# Substitutions in a minibinder against a bacterial peptidase domain protein

The target is a bacterial peptidase S24/S26A/S26B/S26C domain-containing protein.

Target sequence: MIDEKEVMAYVRMPACFMQGCSEDIVIFRADGGNHFTDYGIYEGMFLFFDRKKRFKKGSLSCYINTAGDERPKYKVSDKSIIGYRHFGRLVLTLRNYEV

Starting binder sequence: NDLEFNALEPSEVMPKIKDYIKENERKGLELKKIFVFLMKKGNKIVILRFVDKKTGDIVLVIIKLPPPN

This is the structural model for those sequences.
Amino acid sequence: MIDEKEVMAYVRMPACFMQGCSEDIVIFRADGGNHFTDYGIYEGMFLFFDRKKRFKKGSLSCYINTAGDERPKYKVSDKSIIGYRHFGRLVLTLRNYEV
Amino acid sequence: NDLEFNALEPSEVMPKIKDYIKENERKGLELKKIFVFLMKKGNKIVILRFVDKKTGDIVLVIIKLPPPN
């Protein structure tokens, strides 16, 4: 059973919030490591990548590596990554400005 | 700049989250997707995406599970 302290966020939003986005969205949380602060990405943000959106110069995307027997690995970049395939383009972010 | 994620299968956390999912479904939400990530600090982030059956609203629930012992 989930302890209520383990619930970090419970966010309700009208469907229009996702206007222009496909239903094929993957969501990551920016947690540790290097962030793309020149693209406005900071620790703790939630990043929405649309699997139906292709690479776009000047935009961030997530890239996937499924090689070998290990679990899929994902990286964020504004450029192609050797050994990774383009997976989805960043379409939405959520940021808490008090943190 | 480098931002990495390790995805896990929902089955790795399902025993922990199943009752919570059922409680939200009793409230009229329909589960659409589960995302599970292993963070660099060893905790797991679980993201549940629901749709409210009555309103069509999107409900995101984000759960931080502590690292294993």

Nothing here is measured: all structures and effects on binding are computed predictions.

## L60R and L65M

Q: In the binder's fourth strand, L60 pairs its backbone with target V11 and lies against target M13, I27 and F48, while L65 grazes target I2 and E6. Do L60R and L65M together make the association less stable?

A: Yes, the predicted association is far less stable, and the binder cannot be placed reliably. A charge among hydrophobic side chains is the likely cause, though neither substitution is tested alone. The starting binder remains the working design.

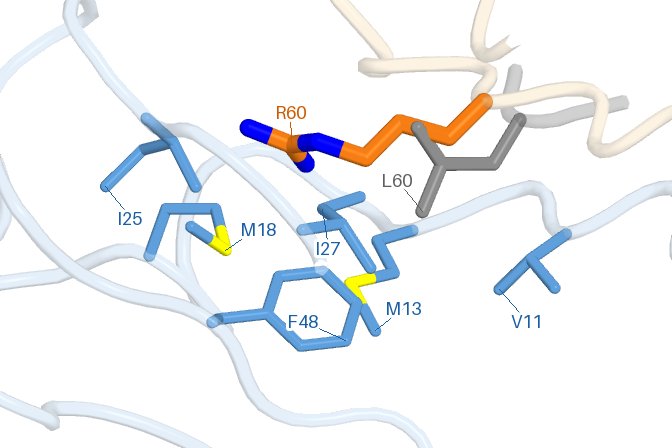
L60R, with the old side chain gray, the new one orange, and target V11, M13, M18, I25, I27 and F48 blue. In every panel, a dashed line is a polar contact in that particular model; the text goes by what most predictions agree on, which may be fewer bonds.

## I17M

Q: I17, in the binder's helix, rests on target I2. Suppose I17M is present. Does the design become a poorer binder?

A: No, it is predicted to be about as good. Methionine, also hydrophobic, keeps the contact with target I2. The working design is unchanged.

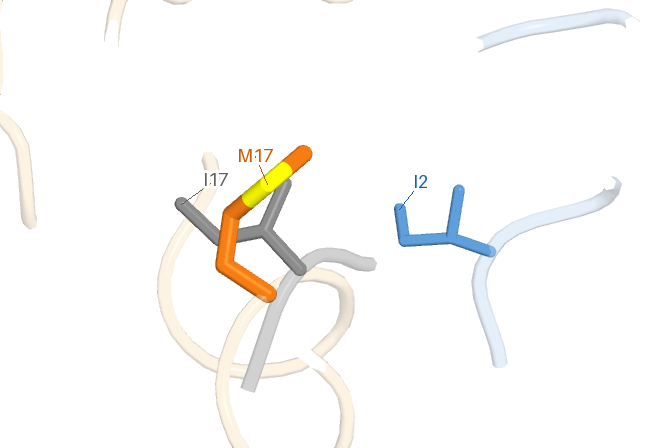
I17M beside target I2.

## R49Y

Q: R49, in the binder's third strand, hydrogen-bonds to the backbone of target E23. Where does the R49Y variant stand relative to the working design?

A: Ahead in predicted binding, so R49Y is carried forward. Tyrosine gives up the hydrogen bond and settles against target I27. Covering that hydrophobic side chain with a ring probably outweighs the lost polar contact.

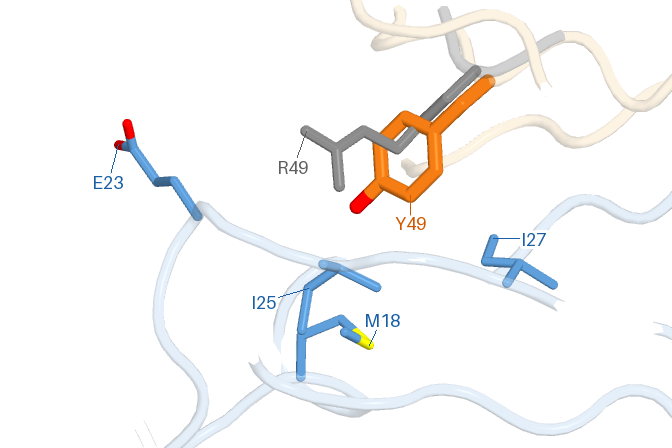
R49Y with target M18, E23, I25 and I27.

## E9D

Q: Binder loop residue E9 has no lasting contact with the target. Does E9D make the association less stable?

A: No, modelled stability is about the same. Aspartate keeps the charge and also stays clear of the target, which may explain the tolerance. E9 stays.

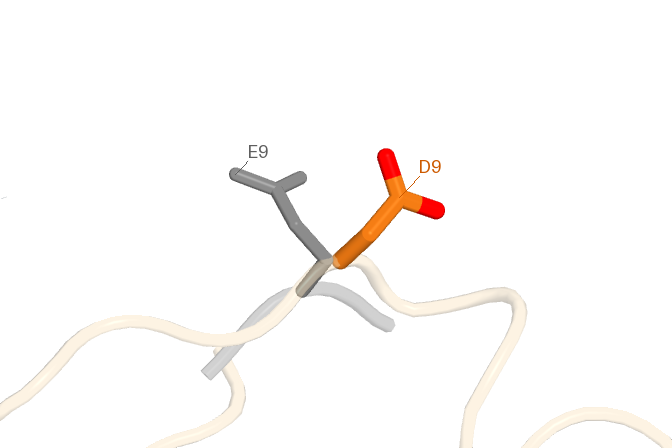
E9D, with no target residue close enough to draw.

## N1D

Q: N1, at the binder's amino terminus, only brushes target N34, H35 and F36. With N1D present, is the design a poorer binder?

A: No, it is expected to bind about as well. Aspartate leans on target H35, apparently adding little. The substitution is not kept.

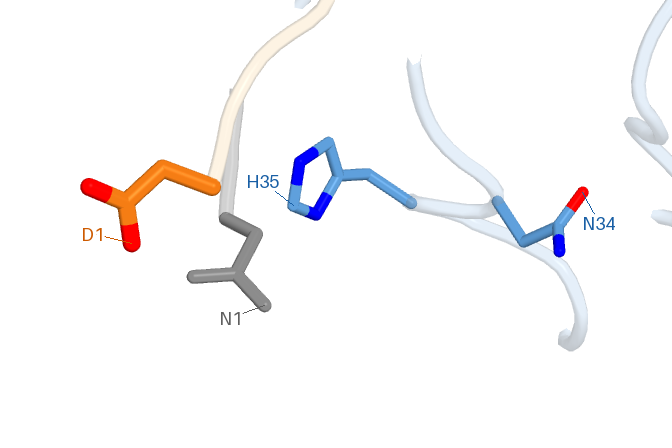
N1D near target N34 and H35.

## V59I

Q: V59, in the binder's fourth strand, sits against target Y10 and R12. How does the V59I variant compare with the working design?

A: The two are level in predicted binding. Isoleucine touches the same residues, suggesting that either branched side chain suits this spot. V59 stays.

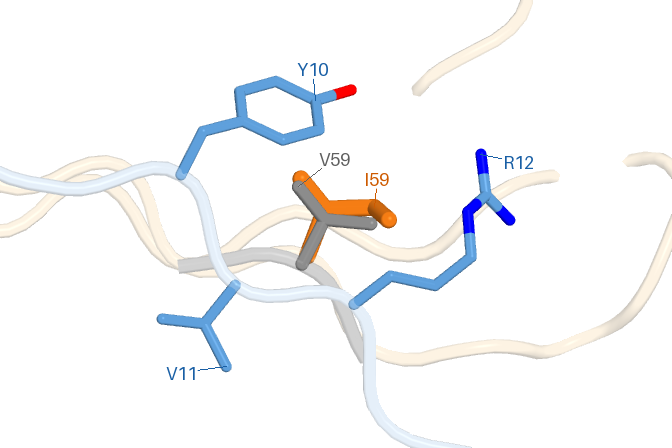
V59I with target Y10, V11 and R12.

## K40N and G56D

Q: Binder loop residue K40 hydrogen-bonds to the backbone of target G32, and G56, in the binder's fourth strand, grazes target A15. Do K40N and G56D make the association less stable?

A: No, computed stability is about the same. N40 loses the bond and only skims target D31 and G32, while D56 still grazes target A15. These contacts seem peripheral, and neither substitution is kept.

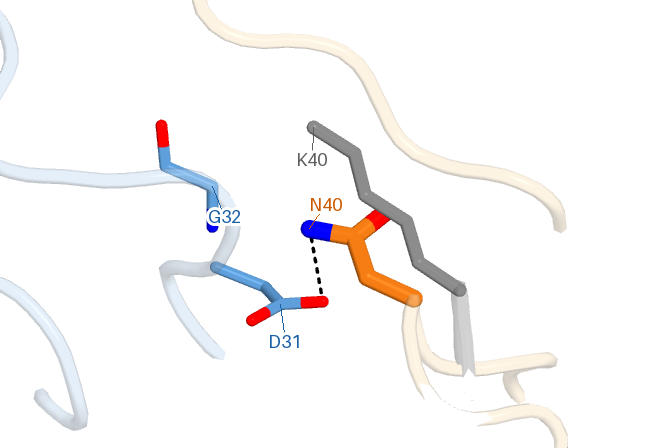
K40N beside target D31 and G32.

## I63Q

Q: I63, in the binder's fourth strand, contacts target I2 and E6. Suppose I63Q is present. Is the result a poorer binder?

A: No, it is predicted to be about as good. Glutamine lies against target V7 instead, and binder K16 and I17 lose touch with target I2. The contacts around the target's amino terminus appear adaptable. I63 stays.

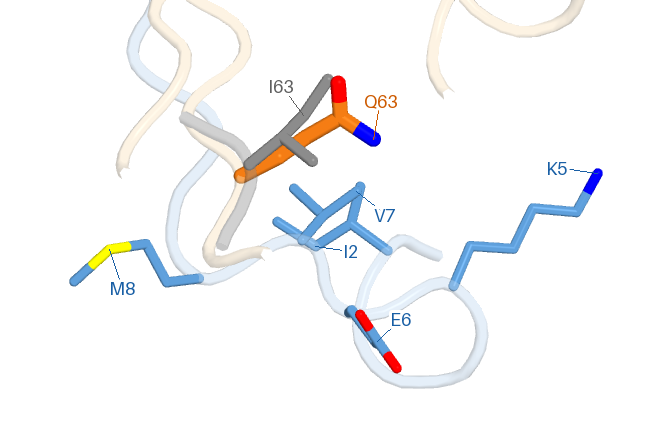
I63Q with target I2, K5, E6, V7 and M8.

## F37H

Q: F37, in the binder's second strand, lies against target I27 and F28. Where does the F37H variant stand against the working design?

A: Ahead in predicted binding, and F37H joins R49Y in the working design. Histidine still touches target F28 and adds a hydrogen bond to the backbone of target I27. The likely advantage is a ring that can also satisfy a polar backbone group. Elsewhere, binder N1 and D2 gain hydrogen bonds to target F36 and H35, respectively.

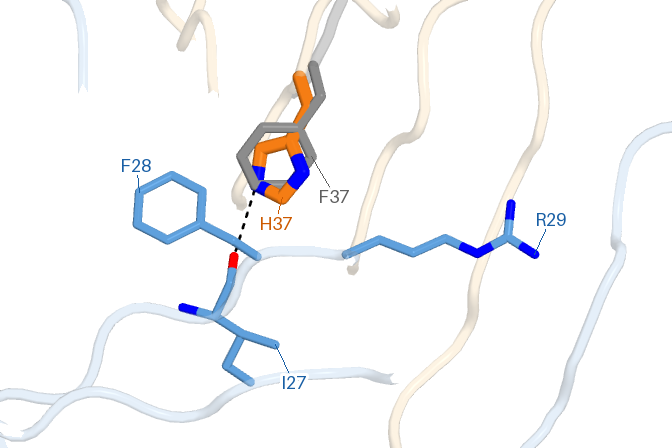
F37H beside target I27, F28 and R29.

## N6T

Q: Binder loop residue N6 lightly touches target P72 and K73. Does N6T make the association less stable?

A: No, predicted stability is about the same. Threonine reaches target R71, but binder K16 and I17 lose contact with target I2, so gains and losses may cancel. N6 stays.

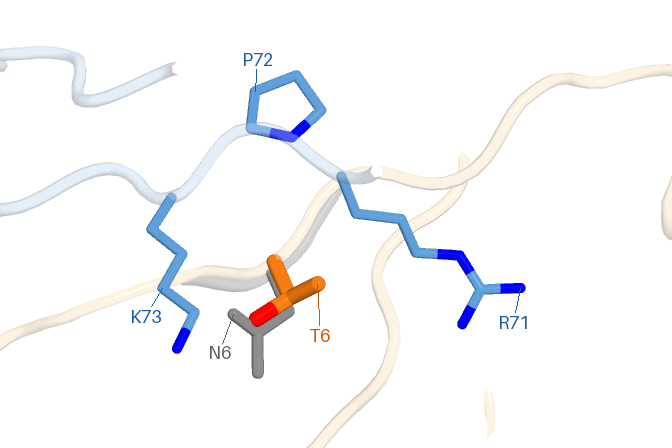
N6T near target R71, P72 and K73.

## Y49H

Q: Y49, in the binder's third strand, rests on target I27. With Y49H present, does the design become a poorer binder?

A: Yes, it is predicted to be a poorer one. Histidine makes no consistent target contact. Its smaller, more polar ring probably cannot cover target I27 as tyrosine does, so a ring alone seems insufficient. Y49 stays.

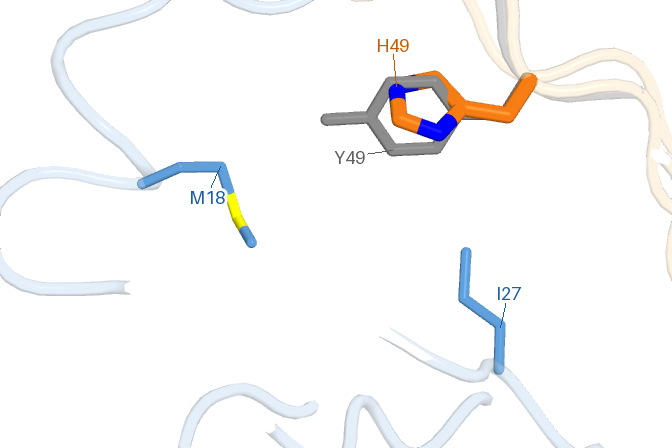
Y49H with target M18 and I27.

## N6K

Q: Binder N6 makes only glancing contact with target P72 and K73 from its loop. Where does the N6K variant stand relative to the working design?

A: Level in modelled binding. Lysine finds no lasting partner, and asparagine presumably offers little to lose. N6K is not kept.

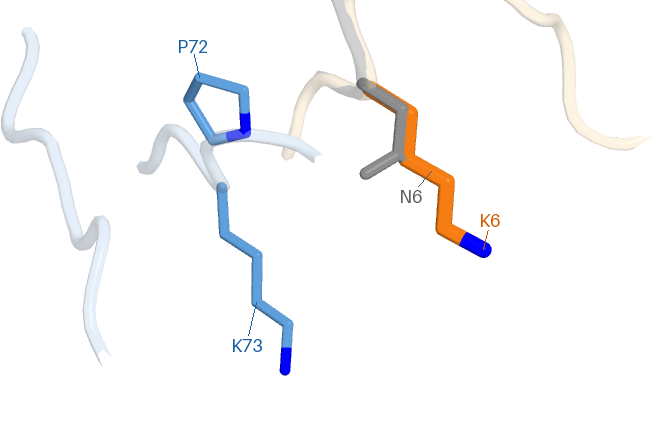
N6K near target P72 and K73.

## E12D

Q: E12, in the binder's helix, forms a salt bridge with target R71. Does E12D make the association less stable?

A: No, computed stability is about the same. The shorter aspartate loses the bridge, which suggests it contributes little, as is common where water competes for charges. E12 stays.

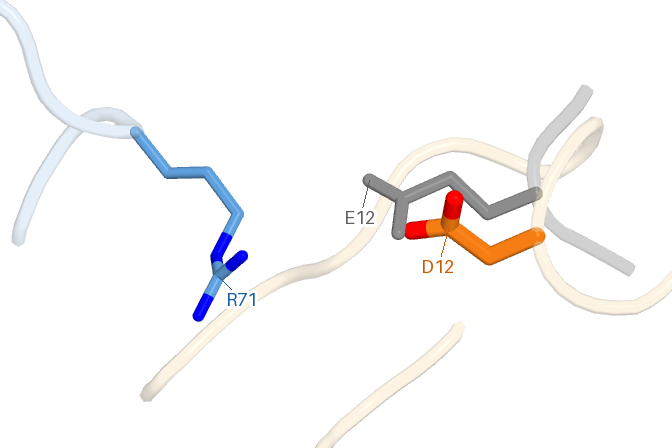
E12D with target R71.

## I62M

Q: I62, in the binder's fourth strand, pairs its backbone with target M8 and A9 and nestles against both and target F46. Suppose I62M is present. Is the design a poorer binder?

A: No, it is expected to be about as good. Methionine preserves all these contacts, so the site seems to accept more than one hydrophobic shape. I62 stays.

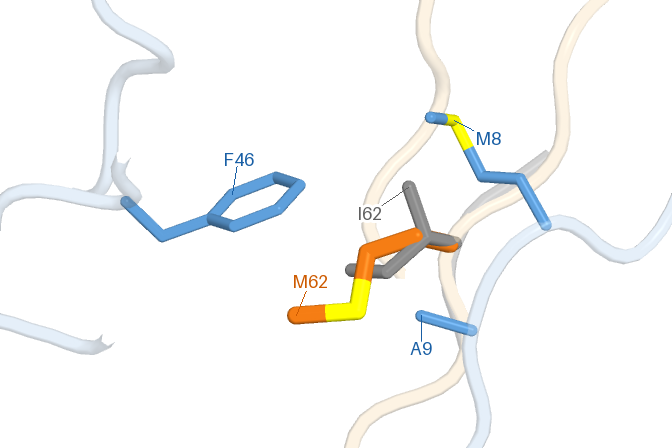
I62M with target M8, A9 and F46.

## N6I

Q: Binder loop residue N6 just reaches target P72 and K73. How does the N6I variant compare with the working design?

A: It is level in predicted binding and is not kept. Isoleucine touches target R71, as threonine does. With polar, charged and hydrophobic residues faring alike, this position probably matters little.

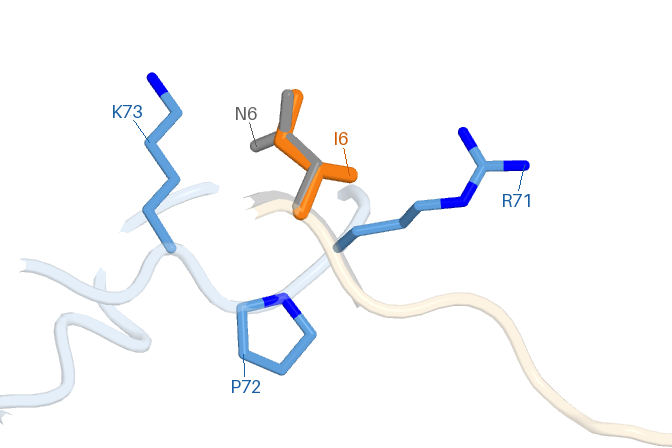
N6I near target R71, P72 and K73.

## N1D in the presence of Y49 and H37

Q: The binder's terminal N1 now rests on target F36 and hydrogen-bonds to its backbone. Does N1D make this association less stable?

A: No, modelled stability is again about the same. Aspartate keeps those contacts and adds a hydrogen bond to target H35, but sits near the negative charge of target D38, which may offset the gain. N1 stays.

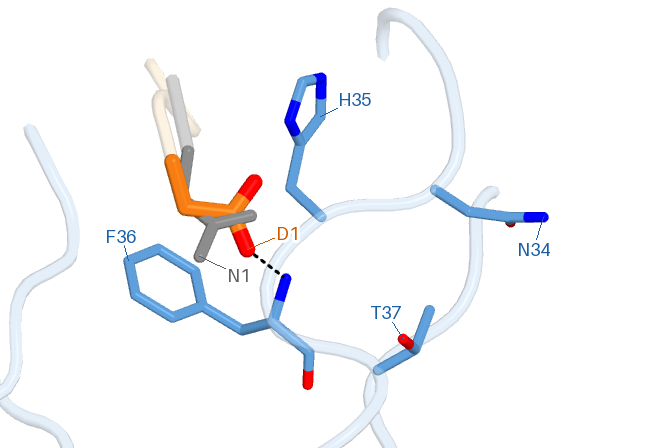
N1D with target N34, H35, F36 and T37.

## H37Q and P66K

Q: H37, in the binder's second strand, touches target F28 and hydrogen-bonds to the backbone of target I27, while binder loop residue P66 grazes target E6. Suppose H37Q and P66K are both present. Does the design become a poorer binder?

A: No, it is predicted to be a better one, and both are carried forward. Q37 lies against target F28 and R29 and shifts its hydrogen bond to the backbone of R29, while binder A7 gains contact with target F28. K66 has no lasting target contact. The flexible glutamine is thus the likelier contributor, but no variant separates the two.

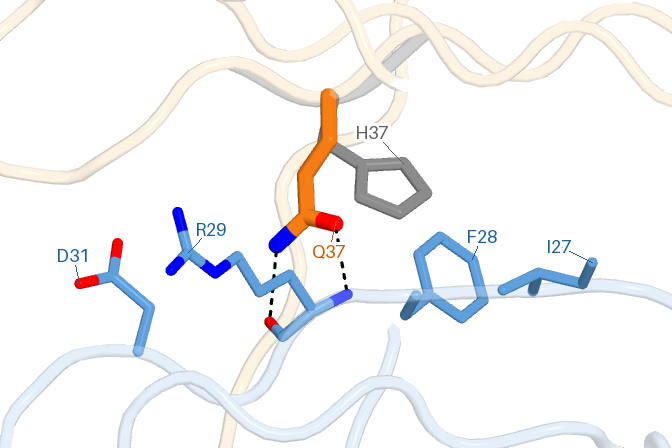
H37Q with target I27, F28, R29 and D31.

## D52R

Q: D52, in the binder's third strand, forms a salt bridge with target R12. Where does the D52R variant stand relative to the working design?

A: Level in predicted binding. Arginine puts a positive charge near target R12, and binder D57 no longer rests against target R12 and M13. The contacts do not explain why this is tolerated. D52 stays.

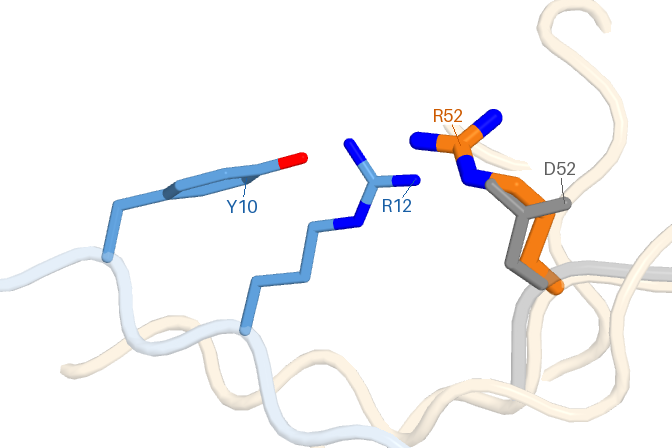
D52R beside target Y10 and R12.

## R49Y, F37Q and P66K together

The best design overall carries these substitutions relative to the start. It ranks far ahead of the starting binder in predicted binding, and its interface is modelled with confidence.

Final binder sequence: NDLEFNALEPSEVMPKIKDYIKENERKGLELKKIFVQLMKKGNKIVILYFVDKKTGDIVLVIIKLKPPN

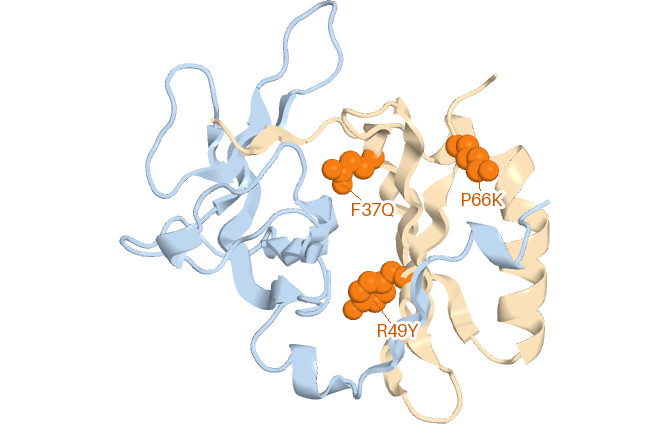
The whole final complex, with the target pale blue, the binder pale orange and the side chains that differ from the start as orange spheres.

## What this target wants from a binder

The predictions favor a binder that pairs strands with the target and covers the nearby hydrophobic side chains. Binder I58, L60, I62 and K64 make backbone bonds along the target stretch from E6 to M13, with L60 against target I27 and F48 and I62 against target F46. Binder L3 and F5 pair with target V76 and Y74 and add hydrophobic contacts, though no variant tests them.

At binder position 49, the predictions favor tyrosine, which reaches target I27, over arginine or histidine. At position 37, they favor a side chain that both touches target F28 and hydrogen-bonds to the neighboring backbone: histidine, or glutamine, tested only alongside P66K. Binder positions 17, 59 and 62 accept the similar hydrophobic residues tried, while the changes at 1, 6, 9 and 63 and to the salt bridges at 12 and 52 make little predicted difference.

The predictions argue against histidine at binder position 49 and, by inference from a paired substitution, against placing a charge in the hydrophobic site around binder position 60.